Designing a minibinder against ribulose-phosphate 3-epimerase

The surface our binder covers on this bacterial enzyme is a patch of helices and adjoining loops, where small glycines and alanines lie among larger hydrophobic and charged side chains. The binder has 67 residues. All the structures and binding outcomes here come from computation, and none from measurement.

Target sequence: MIVIEASILSADFARLGEQAREAEAAGVEAIQVDVMDGRFVPNITFGAGVVRALRPLVKVTLDVHLMIVEPERHLEAFAKAGADRLILHQEACPHLHRALQSIRELKMETGVALNPSTPPDALEEVLDLTDLVQVMTVNPGWGGQAFIHSQLEKIRDLKRILDKGEHSTRIAVDGGIDTNTAPLVVDAGATVLVAGSSIYNDKASVADNVAALRSSVV

Starting binder: SAEDEAEIERLLRELMPILGPVEQPLVERLYKAAMSDDGYMTREEFIVLLRQMLPRAQAEDRRRRGQ

Here is the predicted structure of the unmutated complex.
Amino acid sequence: MIVIEASILSADFARLGEQAREAEAAGVEAIQVDVMDGRFVPNITFGAGVVRALRPLVKVTLDVHLMIVEPERHLEAFAKAGADRLILHQEACPHLHRALQSIRELKMETGVALNPSTPPDALEEVLDLTDLVQVMTVNPGWGGQAFIHSQLEKIRDLKRILDKGEHSTRIAVDGGIDTNTAPLVVDAGATVLVAGSSIYNDKASVADNVAALRSSVV
Amino acid sequence: SAEDEAEIERLLRELMPILGPVEQPLVERLYKAAMSDDGYMTREEFIVLLRQMLPRAQAEDRRRRGQ
């Protein structure tokens, strides 16, 4: 089953709640909230307050992508806000194993994101604690970037590592996902597609854009 | 800070009257978090969000009133 997540970063911020509901009504399985602190990445975006404000508006999974330094300091706040999954960057967390344990203790699913420069070998010792690996197919923190084609081989390598170890960990991809790139990443082994501007744009409705993306991988 | 509180109040005065019914309670919850210092939203974070929301809300309001 292919999962589609709508990244609310690309939504109209003046209609953030409404557009989260539009994506849910269009049949996405999750909303991804991209949290940026201006330190791990240059931009500043949402925090736990936005997750808390969105929680009563949608029933789908709230999947929080933490692009912040020292993410382990913030886990409880996101749990209390109603997050269902937290995705930490491997590069931001020197005690990743402990952080993943802490997320599970707070009753959330665990995710680990990898920047384009980070090989999947970095995760081999934590895969039993990891429900999802998010392969960044653009550099995190900037919009409008082109899909980094070399990441297809990283997805294939990660799939092989997961299969060899019989891990149930899912592979998510985030960055430049549209009807052209989605088939490529699914063929490489991804089962979770995080899409932003291909869902939220001026060319078609949210419902039409989600349907087009789903059709591209069926 | 007092400066941040004044900026928030200024932005909300312009924003709240033109927000739709889904967004008004969402923004009210964020305001309460920012002003109570409860760890969910800093005042700086809220100002960044409000500054992004206001021009988009004003453009949407103009469309609703006619072009």

Each step mutates the incumbent, the best design so far, and is judged against it.

Problem. We begin with glutamine in place of Arg56, which sits in the binder's third helix and grazes the target's loop from Ala11 to Phe13 and Ala14. How does this affect recognition of the target?

Solution. Predicted recognition looks essentially the same, and the incumbent stays. Gln56 rests against Asp12 and hydrogen-bonds to the backbone of Phe13, perhaps offsetting the lost charge.

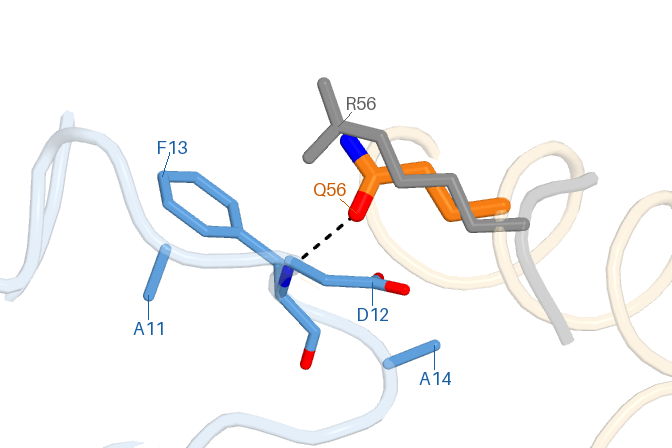
Glutamine in place of Arg56 beside Ala11, Asp12, Phe13 and Ala14, with the old side chain gray, the new one orange and the target's residues blue. The close-ups each come from a single predicted structure, whose polar contacts are dashed; the text counts only contacts that most of the models share.

Problem. The binder's loop residue Tyr40 lies against the target's Ala48, Arg52, Lys80 and Ala81, and makes a backbone-to-backbone hydrogen bond with Gly49. What does glutamate in place of Tyr40 do to the strength of the complex?

Solution. It is predicted to weaken it, and no reliable binding arrangement emerges. Positive neighbours might seem to invite an acid, but the ring's broad surface probably matters more.

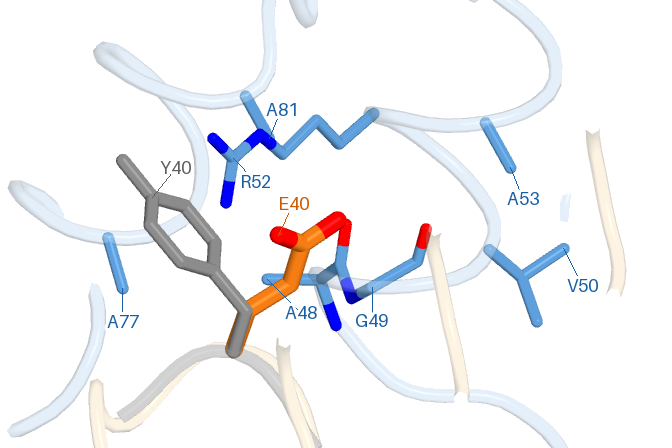
Glutamate in place of Tyr40, overlaid on the incumbent's pose near Ala48, Gly49, Arg52 and Ala81.

Problem. Take two mutations in the third helix: methionine in place of Glu44, which has no lasting target contact, and glycine in place of Arg56, which grazes the Asp12 loop. Should we worry about binding?

Solution. Yes, binding is predicted to worsen, and the binder's placement becomes uncertain. This step alone cannot tell us which mutation is responsible.

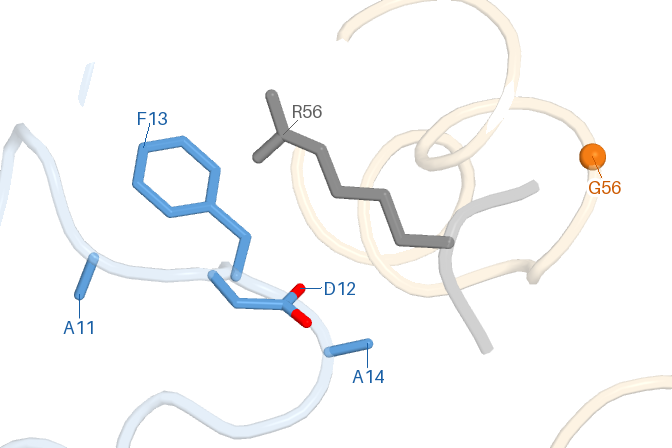
Glycine in place of Arg56, overlaid on the incumbent's pose near Asp12 and Phe13.

Problem. Return to Tyr40, lying against the target's Ala48, Arg52, Lys80 and Ala81. Is glutamine in place of Tyr40 expected to increase affinity?

Solution. No, a large decrease is expected, with no dependable pose. Since both an acid and a neutral amide fall short, the likely problem is the missing aromatic ring.

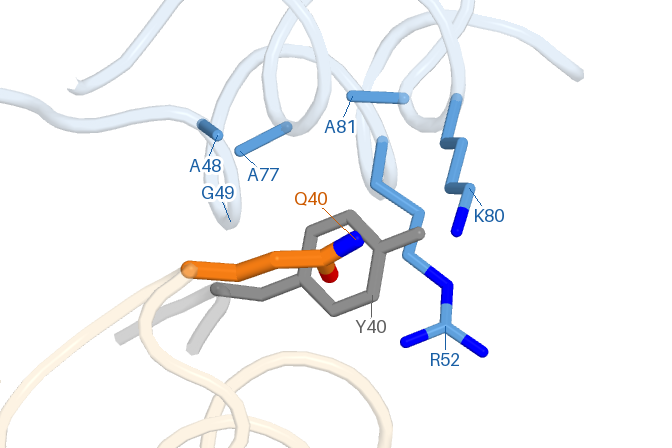
Glutamine in place of Tyr40, overlaid on the incumbent's pose near Ala48, Arg52, Lys80 and Ala81.

Problem. Now try glycine in place of Arg56 alone, at its light contact with the Asp12 loop. Stronger binder, weaker binder, or no change?

Solution. A weaker binder is predicted, without a settled pose, so glycine does harm even without Met44. Unlike glutamine, it has no side chain to offer the loop, and it may loosen the helix.

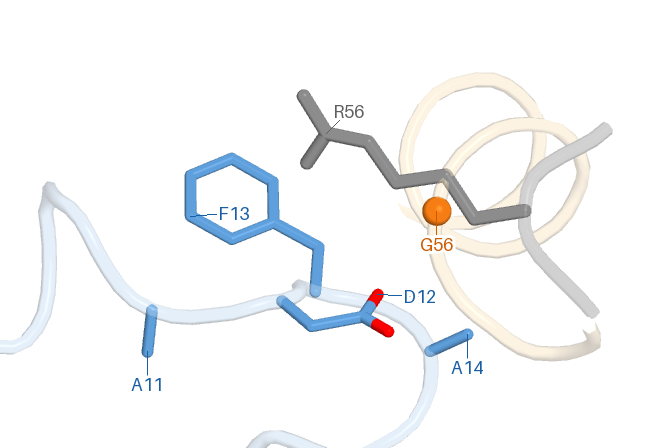
Glycine in place of Arg56, overlaid on the incumbent's pose near Ala11, Asp12, Phe13 and Ala14.

Problem. Ala57, in the binder's third helix, just brushes the target's Ala14. What effect does valine in place of Ala57 have on recognition?

Solution. Predicted recognition suffers badly, and the binder finds no clear seat. So slight a contact explains little, though valine's branching may crowd the spot or strain the helix.

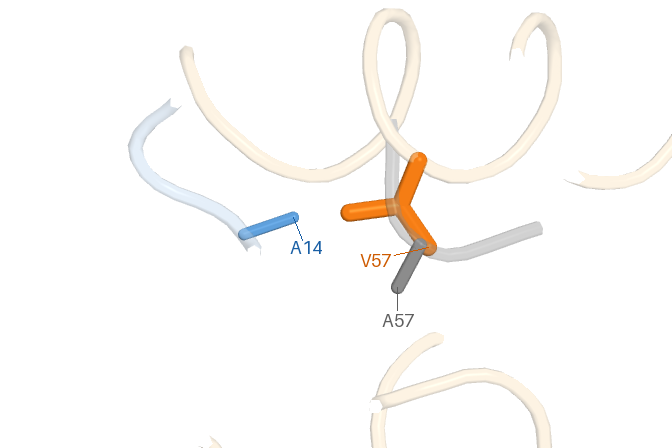
Valine in place of Ala57 beside the target's Ala14.

Problem. In the binder's second helix, Val22 sits on the target's Gly17. What does isoleucine in place of Val22 do to the complex?

Solution. It is predicted to strengthen it, and we have a new incumbent. Ile22 keeps Gly17 and also reaches Glu18, Arg21 and Leu57. The extra carbon probably fills space that glycine, having no side chain, leaves open.

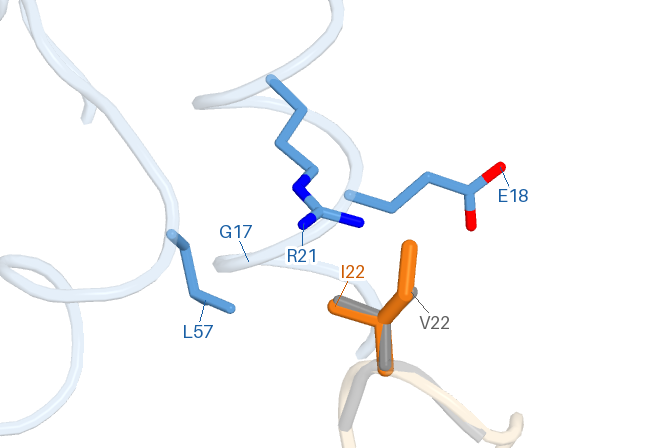
Isoleucine in place of Val22 beside Gly17, Glu18, Arg21 and Leu57.

Problem. The binder's loop residue Met41 lightly touches the target's Gly49 and Val50. Is valine in place of Met41 cause for concern?

Solution. Yes, predicted binding is far worse, with no trustworthy pose. Short, branched valine may lack methionine's reach, or may distort the loop that holds Tyr40.

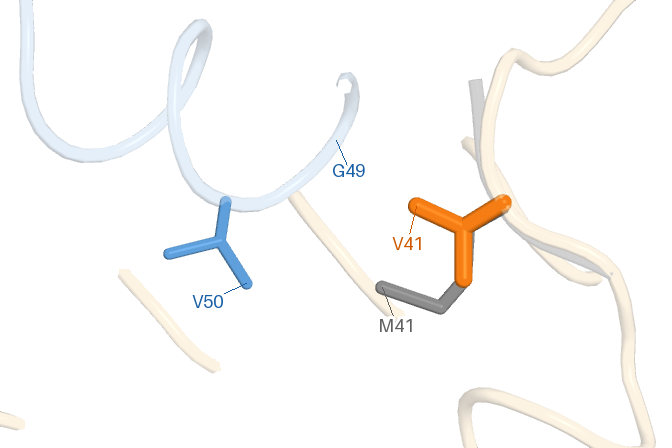
Valine in place of Met41, overlaid on the incumbent's pose near Gly49 and Val50.

Problem. Asp38, in the same binder loop, forms a salt bridge with the target's Arg52. Should phenylalanine in place of Asp38 raise affinity?

Solution. No, a steep fall is expected, and the docking becomes unreliable. The mutation removes the charge pair and puts a bulky hydrophobic ring in a polar setting, either of which could be costly.

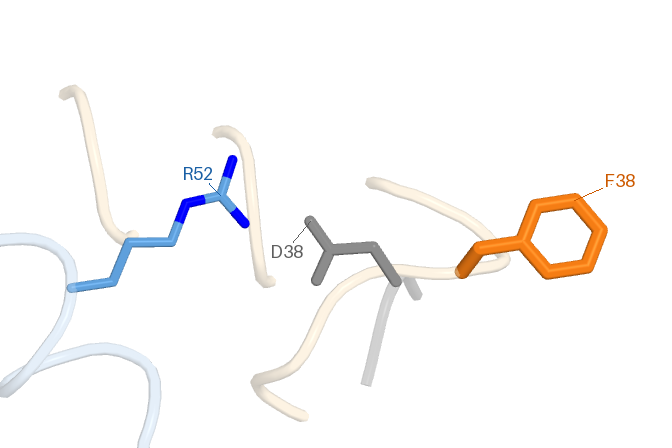
Phenylalanine in place of Asp38, overlaid on the incumbent's pose near Arg52.

Problem. Gln52, in the binder's third helix, leans on the target's Phe13. Where would you sort arginine in place of Gln52: stronger, weaker or unchanged?

Solution. Much weaker, by prediction, with no convincing pose. Arginine may be too long here, or may repel the binder's own Arg56 one helical turn away.

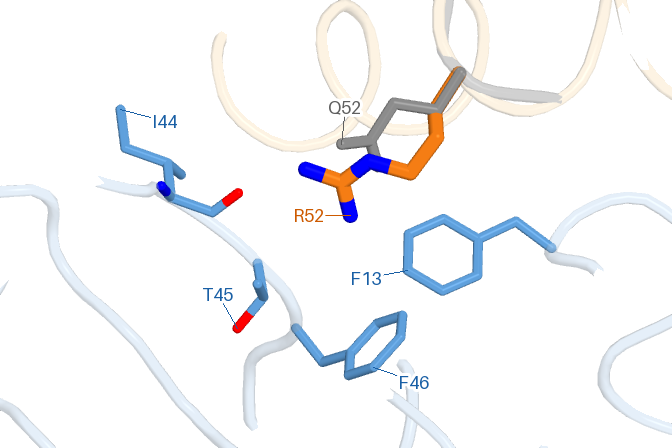
Arginine in place of Gln52, overlaid on the incumbent's pose near Phe13, Ile44, Thr45 and Phe46.

Problem. Leu26, in the binder's second helix, rests on the target's Ala53. How does isoleucine in place of Leu26 affect recognition?

Solution. Predicted recognition suffers greatly, and the binder's position is left in doubt. The two side chains are equal in size, so shape is the likely cause: isoleucine branches right beside the backbone.

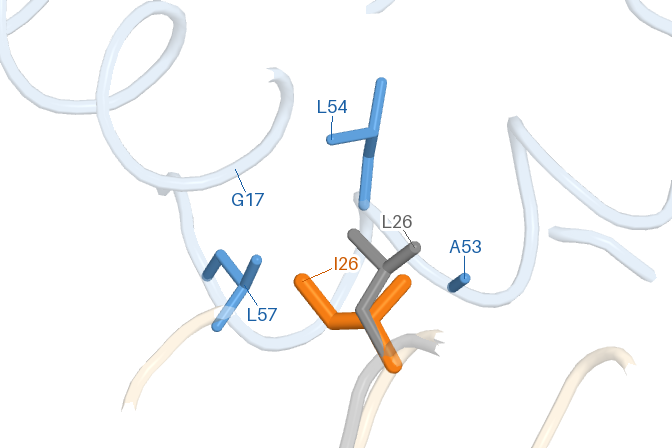
Isoleucine in place of Leu26, overlaid on the incumbent's pose near Gly17, Ala53, Leu54 and Leu57.

Problem. Glu23, also in the second helix, contacts the target's Ala14 and Arg15 and hydrogen-bonds to the backbone of Leu16, Gly17 and Glu18, close to the negative charge of Glu18. What does aspartate in place of Glu23 do to the complex?

Solution. The modelled complex is stronger, and this becomes the incumbent. Asp23 gives up Ala14 but keeps Arg15, the hydrogen bonds and the nearby like charge. Exposed backbone NH groups at the start of a helix welcome a carboxylate, and the shorter side chain may hold it there more firmly.

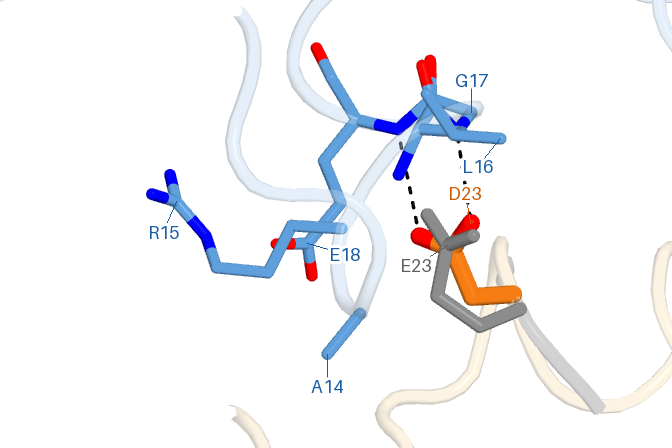
Aspartate in place of Glu23 beside Ala14, Arg15, Leu16, Gly17 and Glu18.

Problem. Go back to the binder's Gln52, against the target's Phe13. Should we worry about aspartate in place of Gln52?

Solution. No, it is predicted to enhance binding, and we carry it forward. Asp52 still touches Phe13, while the binder's Leu49 loses contact with the target's Phe46, so the contacts do not explain the gain. An acid might steady the binder's Arg56, which would also fit the poor showing of arginine at position 52.

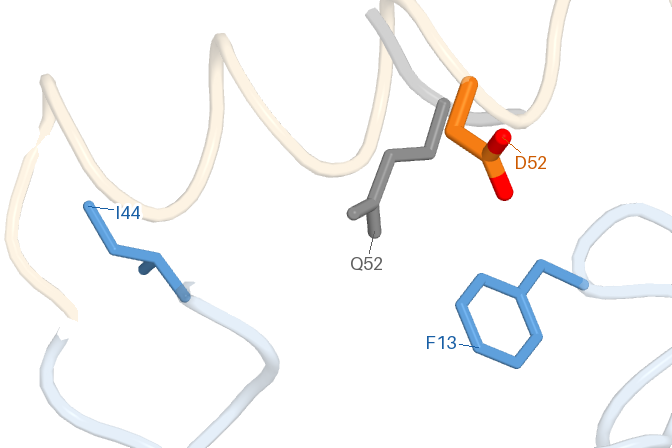
Aspartate in place of Gln52 beside Phe13 and Ile44.

Problem. The binder's Arg56 now packs against the target's Asp12 and Phe13. Is glutamine in place of Arg56 expected to increase affinity in this incumbent?

Solution. No, a large decrease is expected, with no secure pose. The same mutation was harmless at the start, so context matters. With Ile22, Asp23 and Asp52 present, the design seems to rely more on arginine's reach or charge.

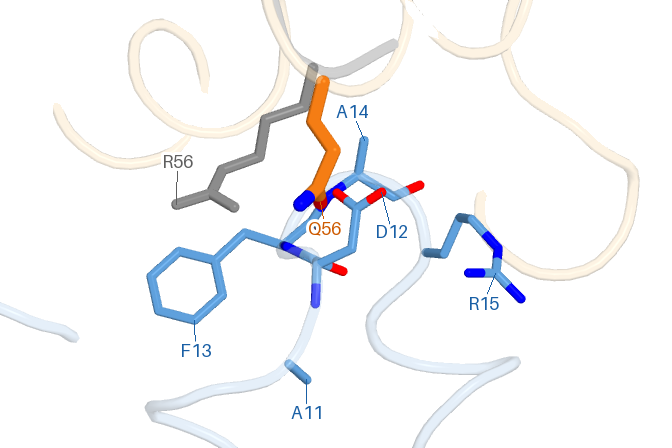
Glutamine in place of Arg56, overlaid on the incumbent's pose near Asp12, Phe13 and Arg15.

Problem. Consider phenylalanine in place of Leu26, which rests on the target's Ala53, together with glutamate in place of Asp38, which pairs with the target's Arg52. Stronger, weaker or no change?

Solution. A stronger binder is predicted, and both mutations join the incumbent. Phe26 spreads across Leu16, Gly17, Ala53, Leu54 and Leu57, while Glu38 loses the salt bridge and only skims Lys80. Elsewhere, the binder's Arg29, Tyr40 and Met41 gain contacts with Pro56, Lys80 and Gly49 respectively, and its Leu30, Met53 and Arg56 lose those with Gly49, Ala14 and Asp12. The ring plausibly fills a hydrophobic hollow, but neither mutation is tested alone, so neither can take the credit. The salt bridge, at least, appears dispensable here.

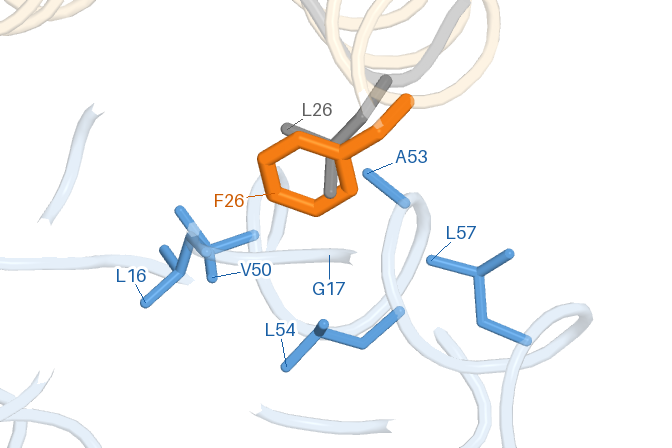
Phenylalanine in place of Leu26 beside Leu16, Gly17, Val50, Ala53, Leu54 and Leu57.

Problem. Glu60, in the binder's third helix, makes no persistent target contact. What effect does asparagine in place of Glu60 have on recognition?

Solution. Predicted recognition improves, and the incumbent takes this mutation. Asn60 hydrogen-bonds to the target's Asp12. An amide can donate to that acid, whereas glutamate would tend to repel it.

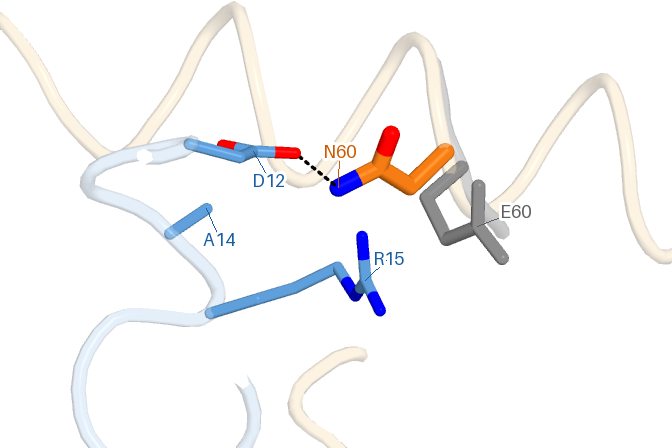
Asparagine in place of Glu60 beside Asp12, Ala14 and Arg15.

Problem. The binder's loop residue Leu19 makes glancing contact with the target's Ala14. What does phenylalanine in place of Leu19 do to the complex?

Solution. It is predicted to weaken it, so the incumbent stands. Phe19 does pack against Ala14, which leaves the loss unexplained; a closer contact need not mean a better design.

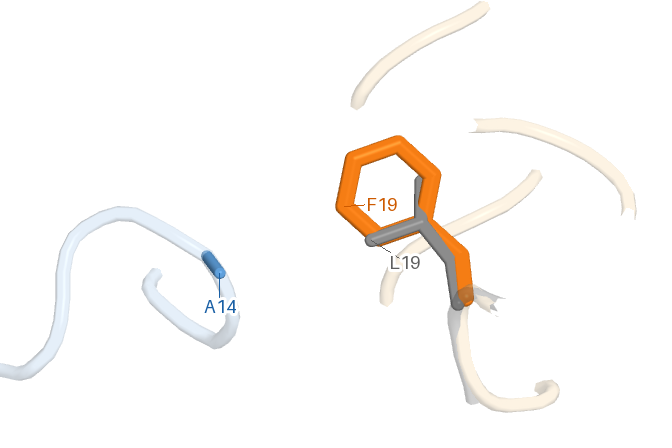
Phenylalanine in place of Leu19 beside the target's Ala14.

The best design overall carries Ile22, Asp23, Phe26, Glu38, Asp52 and Asn60. It is predicted to bind far better than the starting design, with a confidently modelled interface.

Final binder: SAEDEAEIERLLRELMPILGPIDQPFVERLYKAAMSDEGYMTREEFIVLLRDMLPRAQANDRRRRGQ

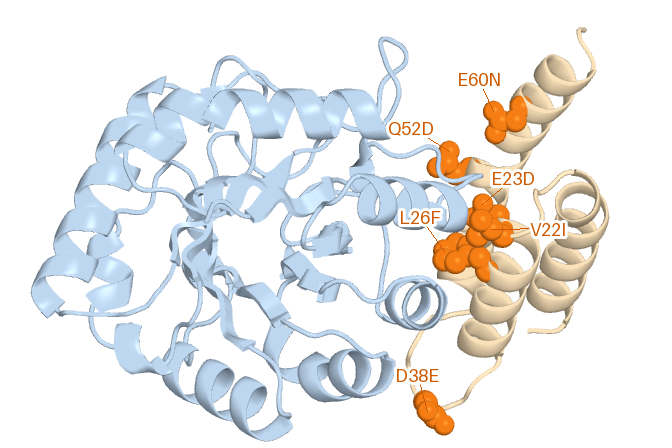
The whole final complex, with the target pale blue, the binder pale orange and the side chains that differ from the start as orange spheres.

What, then, does this target want? The predictions favor hydrophobic bulk over its Gly17, Ala53 and Leu57, supplied by the binder's Ile22 and Phe26 (the latter tested only with Glu38), while Arg29 and Leu30 also cover Ala53. They favor a short acid at binder position 23, facing the target's backbone from Leu16 to Glu18, and an aromatic ring at 40 with methionine at 41 around the target's Gly49. At the target's Asp12 and Phe13, the favored binder has Met53 and Arg56 for packing, Asn60 as a hydrogen-bond donor, and aspartate at 52, though that residue has no clear contact in the final model.

The predictions argue against side chains that branch beside the backbone at binder positions 26, 41 and 57, phenylalanine at 19 or 38, glutamate or glutamine at 40, arginine at 52, and glycine at 56. Glutamine at 56 is tolerated only in the starting design, so any mutation deserves rechecking once the rest of the binder changes.